Student: A tyrosine stands out on one of the target's strands, with two of the binder's hydrophobic side chains against it. The target is a secretion system C-terminal sorting domain-containing protein from Prevotellaceae, possibly just one domain, and the binder is a nanobody.

Target sequence: MRMPSATQVAADYEDRVVTVGISRYTGNVQVYVYDANGIVVGYTVSSISGSGTVTLDTSNLPQGDYTLCIILDNATYSGEFLI

Starting binder: QVQLVESGGGLVQAGGSLRLSCAVSGRTRSLLLVGWFRQAPGKEREFVAGILRSSGRTYVADSAKGRFTISRDNAKNSVYLQMDSLKPEDTALYYCAAARIFFGSLVGAPENYSYWGQGTQVTVSS

Here is the predicted structure of the unmutated complex.
Amino acid sequence: MRMPSATQVAADYEDRVVTVGISRYTGNVQVYVYDANGIVVGYTVSSISGSGTVTLDTSNLPQGDYTLCIILDNATYSGEFLI
Amino acid sequence: QVQLVESGGGLVQAGGSLRLSCAVSGRTRSLLLVGWFRQAPGKEREFVAGILRSSGRTYVADSAKGRFTISRDNAKNSVYLQMDSLKPEDTALYYCAAARIFFGSLVGAPENYSYWGQGTQVTVSS
Repeated sequence: MRMPSATQVAADYEDRVVTVGISRYTGNVQVYVYDANGIVVGYTVSSISGSGTVTLDTSNLPQGDYTLCIILDNATYSGEFLI
Repeated sequence: QVQLVESGGGLVQAGGSLRLSCAVSGRTRSLLLVGWFRQAPGKEREFVAGILRSSGRTYVADSAKGRFTISRDNAKNSVYLQMDSLKPEDTALYYCAAARIFFGSLVGAPENYSYWGQGTQVTVSS
């Protein structure tokens, strides 16, 4: 039987801020930013009930390649972006 | 500010070909992923194809595999969708979309794309 709806995850990067939007989810959210060498350069944790957003400020990061990792209780998303 | 402008749509007979173009302008350096979506009347938007600007790696929906090819020309800030062997079920409004963050598992999810064009109509007659 197919579930009527599922957790939605979306992220955007604009104006030196990473914004993660999550809906149809209740639980913890961890957000990591890694640089090209695999070093953690940003981190935040939040609790979401139903839906919410999590932001990370990247104003102090140099231009380069980065990885965004979003960890939910039951899923992990790994994405790439450029500063 | 980012703008996406689609072109190349039109009317074509089944079996024919069309090439869609997406011109990308504005602050484009950090746009990693450009994709094509389509929407037929009464249906949800569906992913057609996407391309990473950095590597040129492509992603093509099962309904389009073997028939549609996505490509890029970074010097012209443009992305193209070559559509061959067109079928009436390909009739739709085709949108170009872009994202600054590439999630491999979310390449087909419209909500992951922050910038959208106005669309170009493709009509395939039988």

Tutor: That is target Y77, touched by F103 and L106 in the binder's CDR3 loop. Numbering runs sequentially along each chain, without an antibody scheme. All structures and outcomes here are computed predictions, with no laboratory measurement behind them.

Student: Each variant edits the best design so far, the incumbent. Is E to Y at position 111, in CDR3, harmful or helpful?

Tutor: Neither, the prediction suggests, so the incumbent stays. Glutamate hydrogen-bonds to target Q8, while tyrosine rests against Q8 and V9, perhaps an even trade.

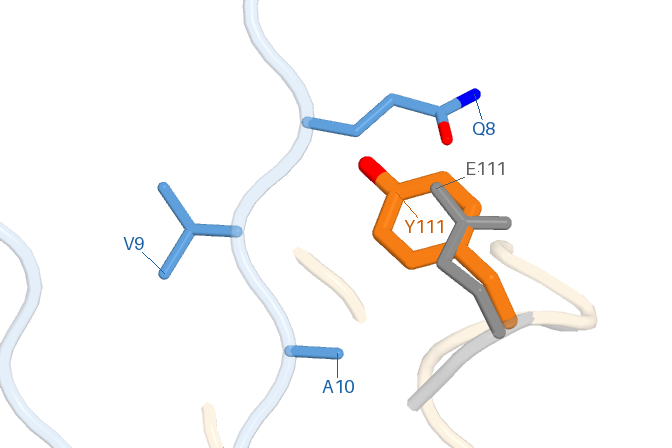
E to Y at position 111 near target Q8, V9 and A10, with the old side chain gray, the new orange and the target blue. These views use one predicted model apiece and draw its polar contacts as dashes; some don't hold up in repeat predictions, and the text doesn't count them.

Student: How does I to Y at position 101, also in CDR3, affect binding strength?

Tutor: Predicted strength falls sharply. Isoleucine nestles among target A11, D12, Y13, L68, G79 and F81. With tyrosine, the binder cannot be placed reliably; the ring may be too large for this mostly hydrophobic patch.

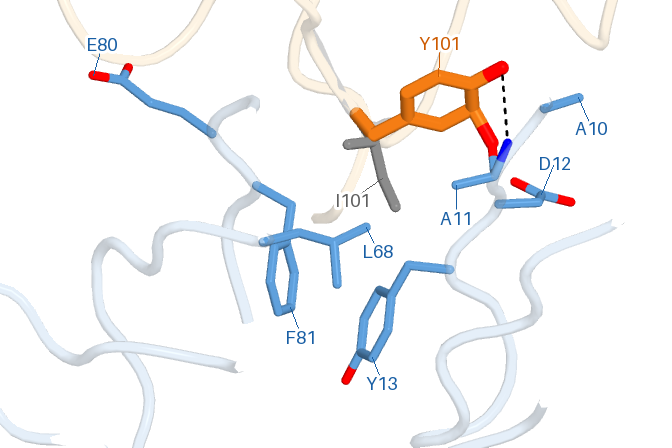
I to Y at position 101, near target Y13, L68 and F81.

Student: What should I expect from R to Y at position 29, in CDR1, with F to Y at position 103?

Tutor: Expect greatly diminished binding. Binder position 29 trades a hydrogen bond to target I83's backbone for packing against Q63 and I83. Binder Y103 keeps most of phenylalanine's contacts but loses target L68. Its hydroxyl may suit that nonpolar surface poorly, though either edit could be responsible.

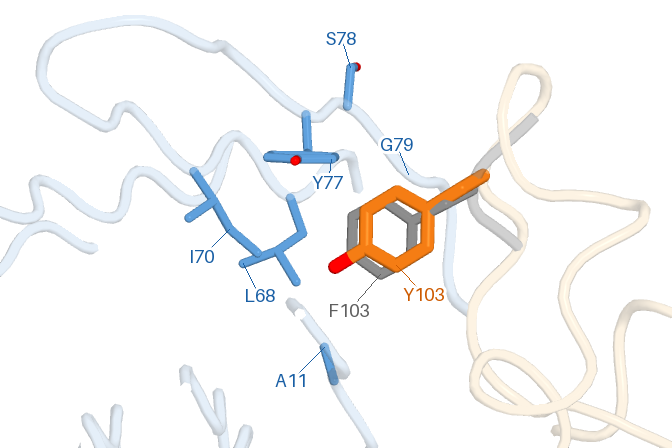
F to Y at position 103, near target L68, I70 and Y77.

Student: Could S to T at position 30, in CDR1, cost the binder some grip?

Tutor: No, the modelled grip tightens, and this becomes the incumbent. Serine only grazes target L82, whereas threonine packs against it, plausibly through its extra methyl group. Binder N112 also gains a hydrogen bond to target V9's backbone.

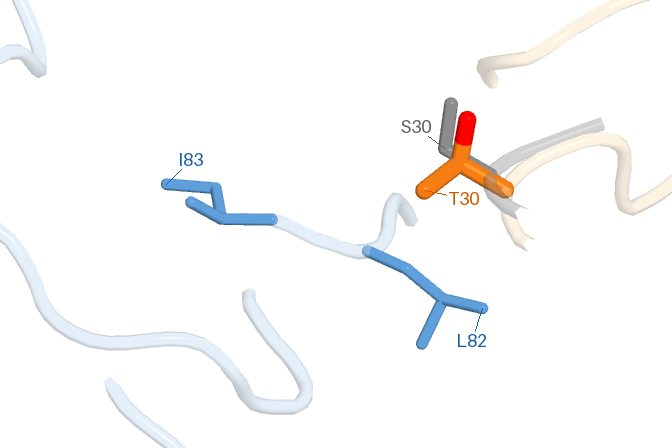
S to T at position 30, near target L82 and I83.

Student: Is I to N at position 101 likely to gain or lose affinity?

Tutor: It is predicted to lose a great deal. No dependable bound arrangement emerges. Asparagine is close to isoleucine in size, so polarity beside target L68 and F81 is the likelier problem.

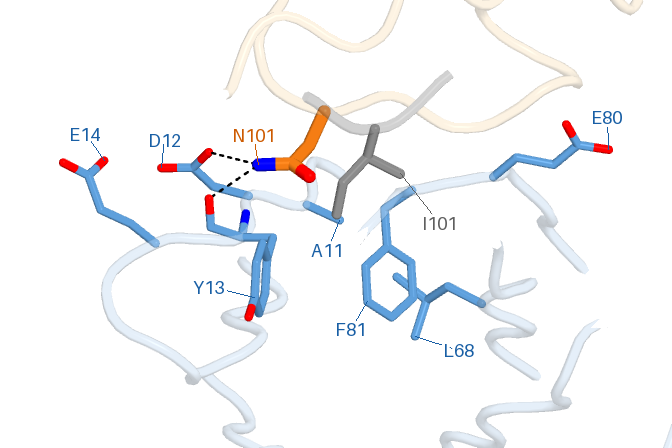
I to N at position 101, near target Y13, L68 and F81.

Student: Does L to N at position 32, in CDR1, with I to L at position 101 help or harm?

Tutor: It harms predicted binding badly. Binder position 32 keeps target L82 but loses E80 and F81. Binder L101 reaches target V18 and leaves G79, and binder N112 loses its bond to target V9. The two edits' effects cannot be separated.

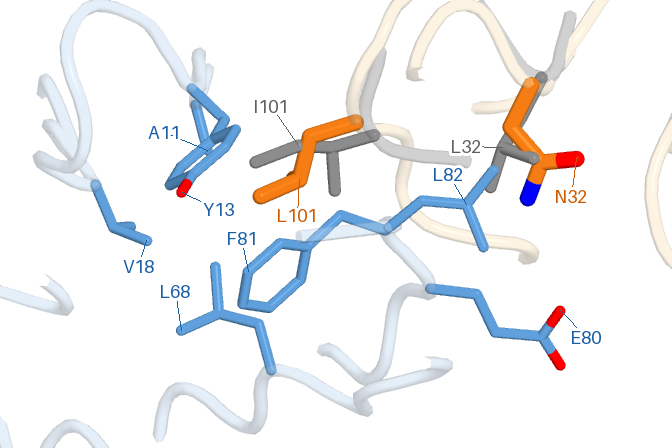
L to N at position 32 and I to L at position 101, near target V18, F81 and L82.

Student: What is the impact of T to I at position 30 with I to R at position 101?

Tutor: Computed binding strength drops steeply. With no reliable placement, the new contacts are unknown. Putting a long, charged arginine where isoleucine meets target L68 and F81 is a plausible cause, but it is not isolated.

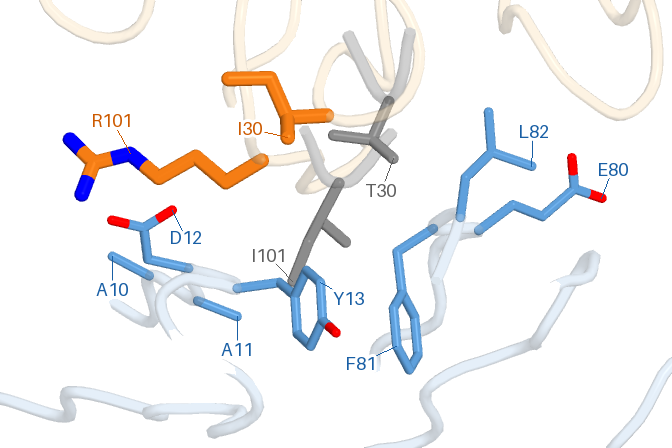
T to I at position 30 and I to R at position 101, near target Y13, F81 and L82.

Student: Briefly, what is the expected effect of L to P at position 106?

Tutor: Much weaker binding is expected. Leucine lies against target V9 and Y77, while the proline variant finds no convincing position. Proline may both remove that packing and distort CDR3.

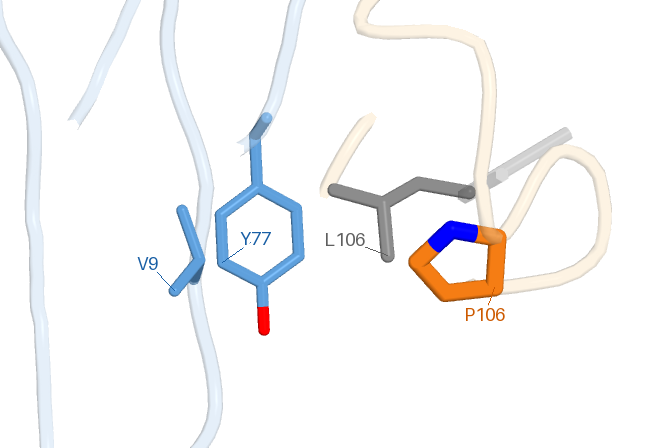
L to P at position 106, overlaid on the earlier design's pose, near target V9 and Y77.

Student: Could L to V at position 32 with E to A at position 111 loosen the grip?

Tutor: No, the predicted grip tightens, and both edits enter the incumbent. Valine keeps target L82 while giving up E80 and F81. Binder E111, by now resting on target A10, gives way to an alanine touching Q8. These contacts don't explain the gain, and neither edit can claim it alone.

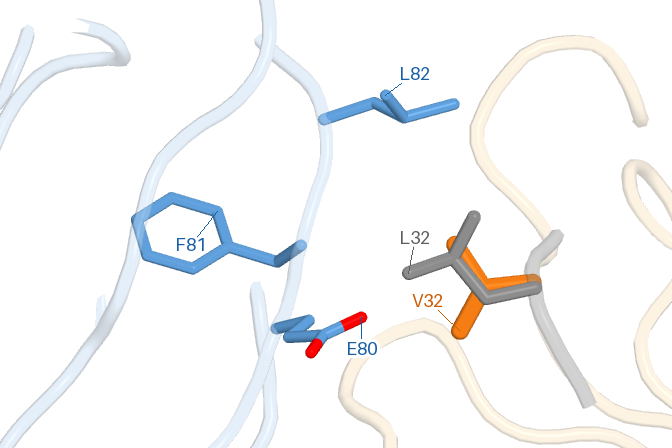
L to V at position 32, near target E80, F81 and L82.

Student: Would T to I at position 30 with F to I at position 103 gain or lose affinity?

Tutor: It loses heavily in the prediction. Binder position 30 lets go of target L82. Binder F103 spans target A11, I70, Y77, S78 and G79, but isoleucine keeps only Y77. Either loss could matter, and new contacts elsewhere apparently don't compensate.

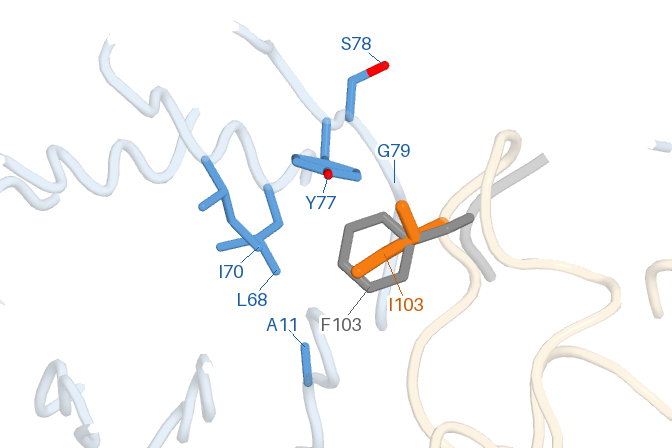
F to I at position 103, near target A11, I70 and Y77.

Student: Is I to P at position 101 helpful or harmful?

Tutor: Very harmful, by the prediction. Isoleucine's seat against target A11, Y13 and F81 gives way to an uncertain placement. Proline probably cannot fill that space, and it constrains the loop's backbone.

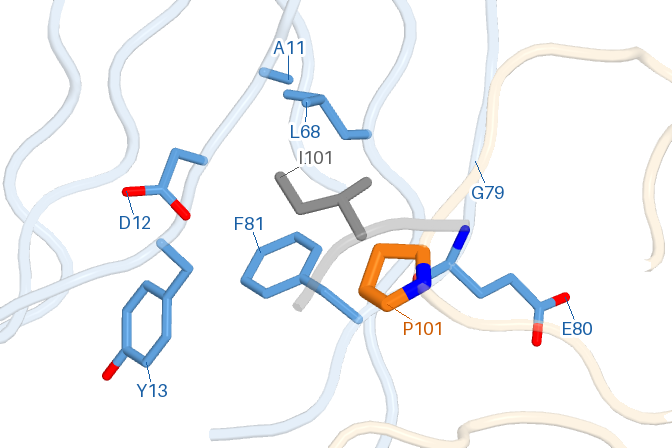
I to P at position 101, near target A11, Y13 and F81.

Student: What does T to S at position 30 do to binding strength?

Tutor: Modelled strength decreases. Packing against target L82 disappears with the return to serine, supporting the idea that threonine's methyl group is useful.

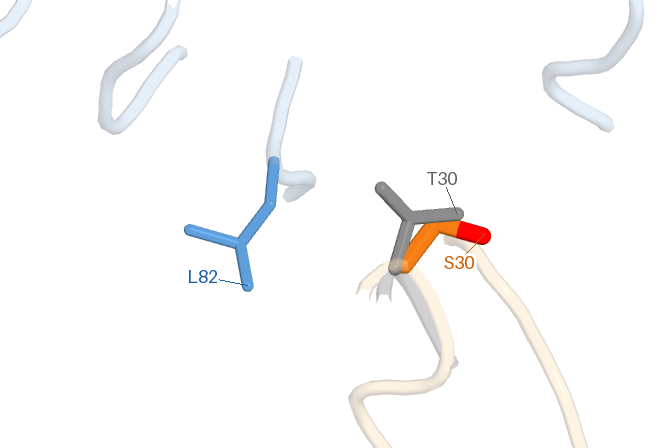
T to S at position 30, near target L82.

Student: What effect is expected from L to Y at position 106?

Tutor: It is expected to diminish binding greatly. Both side chains touch target Y77, so the contacts offer no explanation. The larger, flatter ring may fit less well.

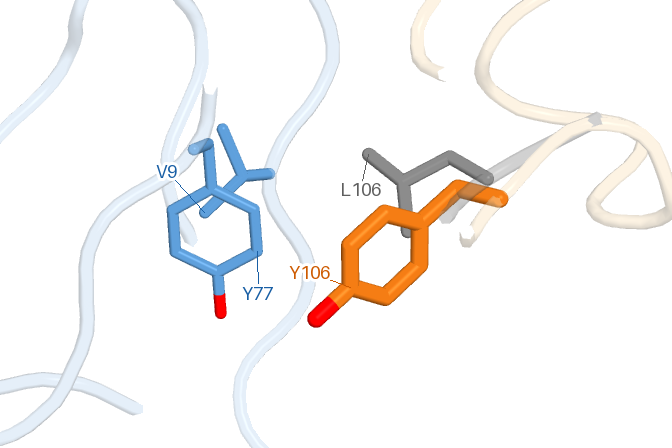
L to Y at position 106, near target V9 and Y77.

Student: Could R to L at position 100 with N to D at position 112, both in CDR3, cost some grip?

Tutor: Yes, the computed grip loosens drastically. In the incumbent, binder R100 hydrogen-bonds to the backbone of target Y13, and binder N112 to that of target V9 and A11. The variant has no trustworthy placement. Neither new side chain normally donates hydrogen bonds, which may be why.

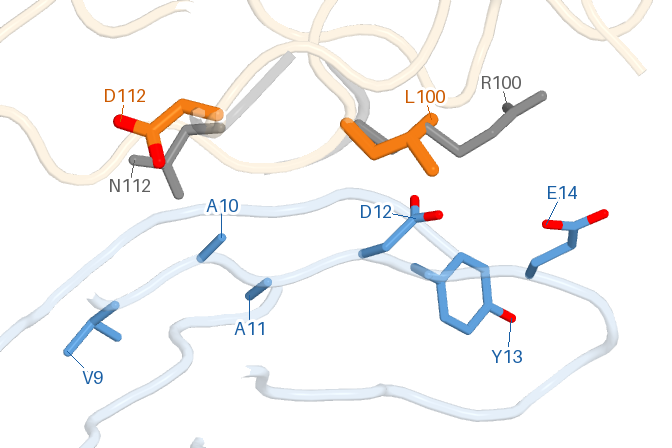
R to L at position 100 and N to D at position 112, near target V9, A11 and Y13.

Student: How would you assess affinity for R to Y at position 29 with N to L at position 112?

Tutor: A large loss is predicted. Binder R29 only brushes the target in the incumbent, while tyrosine packs against and hydrogen-bonds to target I83. However, leucine forfeits asparagine's backbone bonds, and binder T30 loses target L82. Those losses may outweigh the added contact.

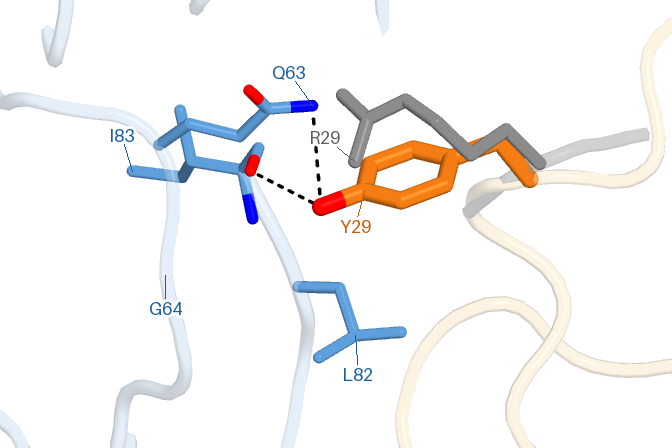
R to Y at position 29, near target Q63, L82 and I83.

Student: Is N to K at position 112 with S to N at position 114 harmful or helpful?

Tutor: Strongly harmful to predicted binding. Binder position 114, also in CDR3, keeps its hydrogen bond to target D12. Lysine still bonds to target V9 but loses the A11 bond and A10 packing. That points toward position 112 without proving it.

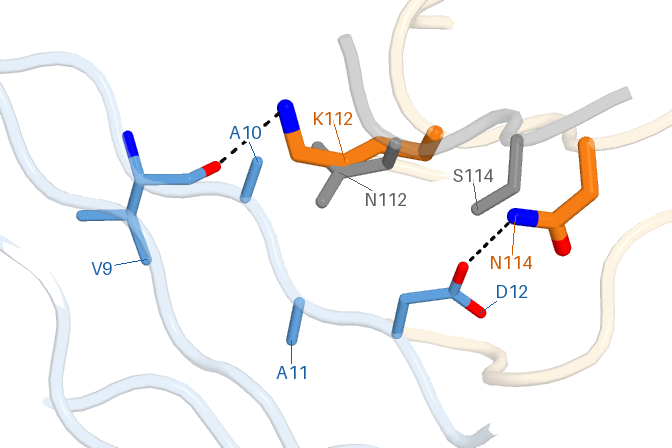
N to K at position 112 and S to N at position 114, near target V9 through D12.

Student: How does V to E at position 32 change binding strength?

Tutor: Predicted strength decreases sharply. Valine's packing against target L82 is replaced by a negative charge close to target E80, so repulsion is a likely cause.

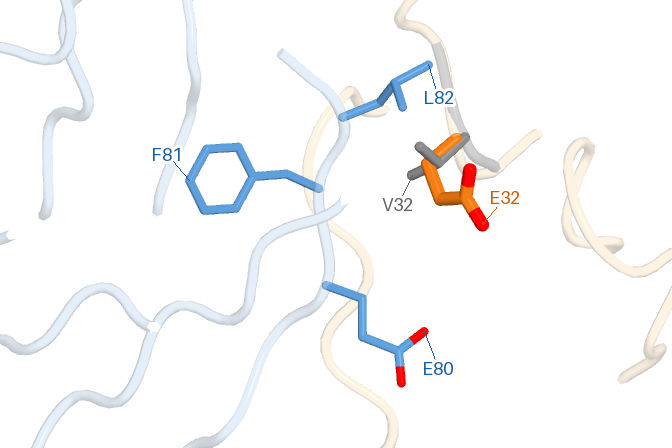
V to E at position 32, near target E80, F81 and L82.

Student: What should I expect from Y to V at position 115, in CDR3?

Tutor: It is expected to enhance binding, and it becomes the incumbent. Tyrosine's hydrogen bond to target E14 goes, and valine makes no lasting contact, but binder R100 gains a salt bridge to target D12. The benefit may be indirect, although that bridge also appears in losing variants.

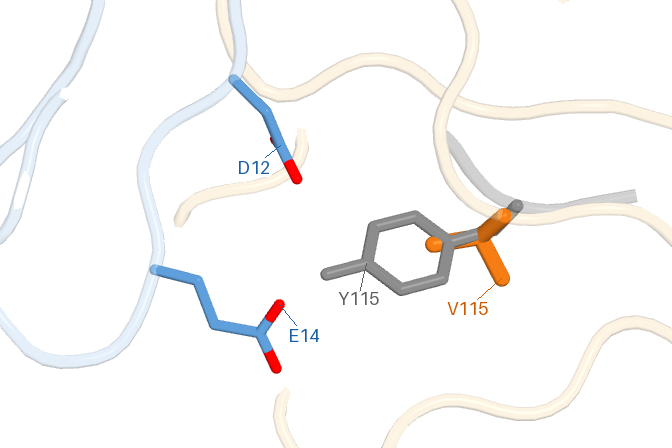
Y to V at position 115, near target D12 and E14.

Student: Could F to L at position 102 with L to F at position 106 cost any grip?

Tutor: Yes, the modelled grip loosens greatly. These CDR3 positions keep their backbone bond to target E80 and packing against Y77, respectively. Binder N112 loses its bond to target A11 while other contacts form, so the cause is unclear.

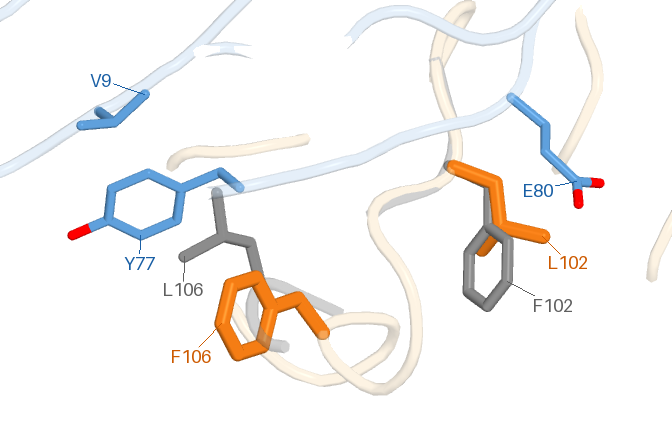
F to L at position 102 and L to F at position 106, near target V9, Y77 and E80.

Student: Which design is best overall?

Tutor: The incumbent carrying S to T at position 30, L to V at position 32, E to A at position 111 and Y to V at position 115. Its predicted binding is far better than the starting design's, and its interface is modelled with confidence.

Final binder: QVQLVESGGGLVQAGGSLRLSCAVSGRTRTLVLVGWFRQAPGKEREFVAGILRSSGRTYVADSAKGRFTISRDNAKNSVYLQMDSLKPEDTALYYCAAARIFFGSLVGAPANYSVWGQGTQVTVSS

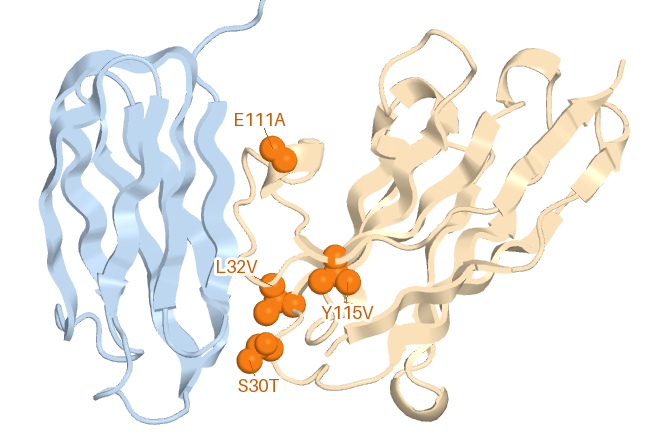
The whole final complex, with the target pale blue, the binder pale orange and side chains that differ from the start as orange spheres.

Student: So what does this target want from a binder?

Tutor: The predictions favor a closely fitted hydrophobic core in CDR3: isoleucine at 101 against target A11, Y13, L68 and F81, phenylalanine at 103 across target I70 and Y77, and leucine at 106 on Y77. Binder F102 pairs backbone to backbone with target E80.

Around that core, they favor hydrogen-bond donors: arginine at 100 for target D12 and E14, asparagine at 112 for target A11's backbone, and serine at 114 for D12, though these are only edited in pairs. In CDR1, binder R29 meets target Q63 and I83, and binder V32 rests on target L82. Threonine is favored over serine at 30 and valine over tyrosine at 115, although neither is a main contact in the final model.

They disfavor aromatic, polar or proline replacements at binder position 101, rings at 106, and a negative charge at 32, beside target E80.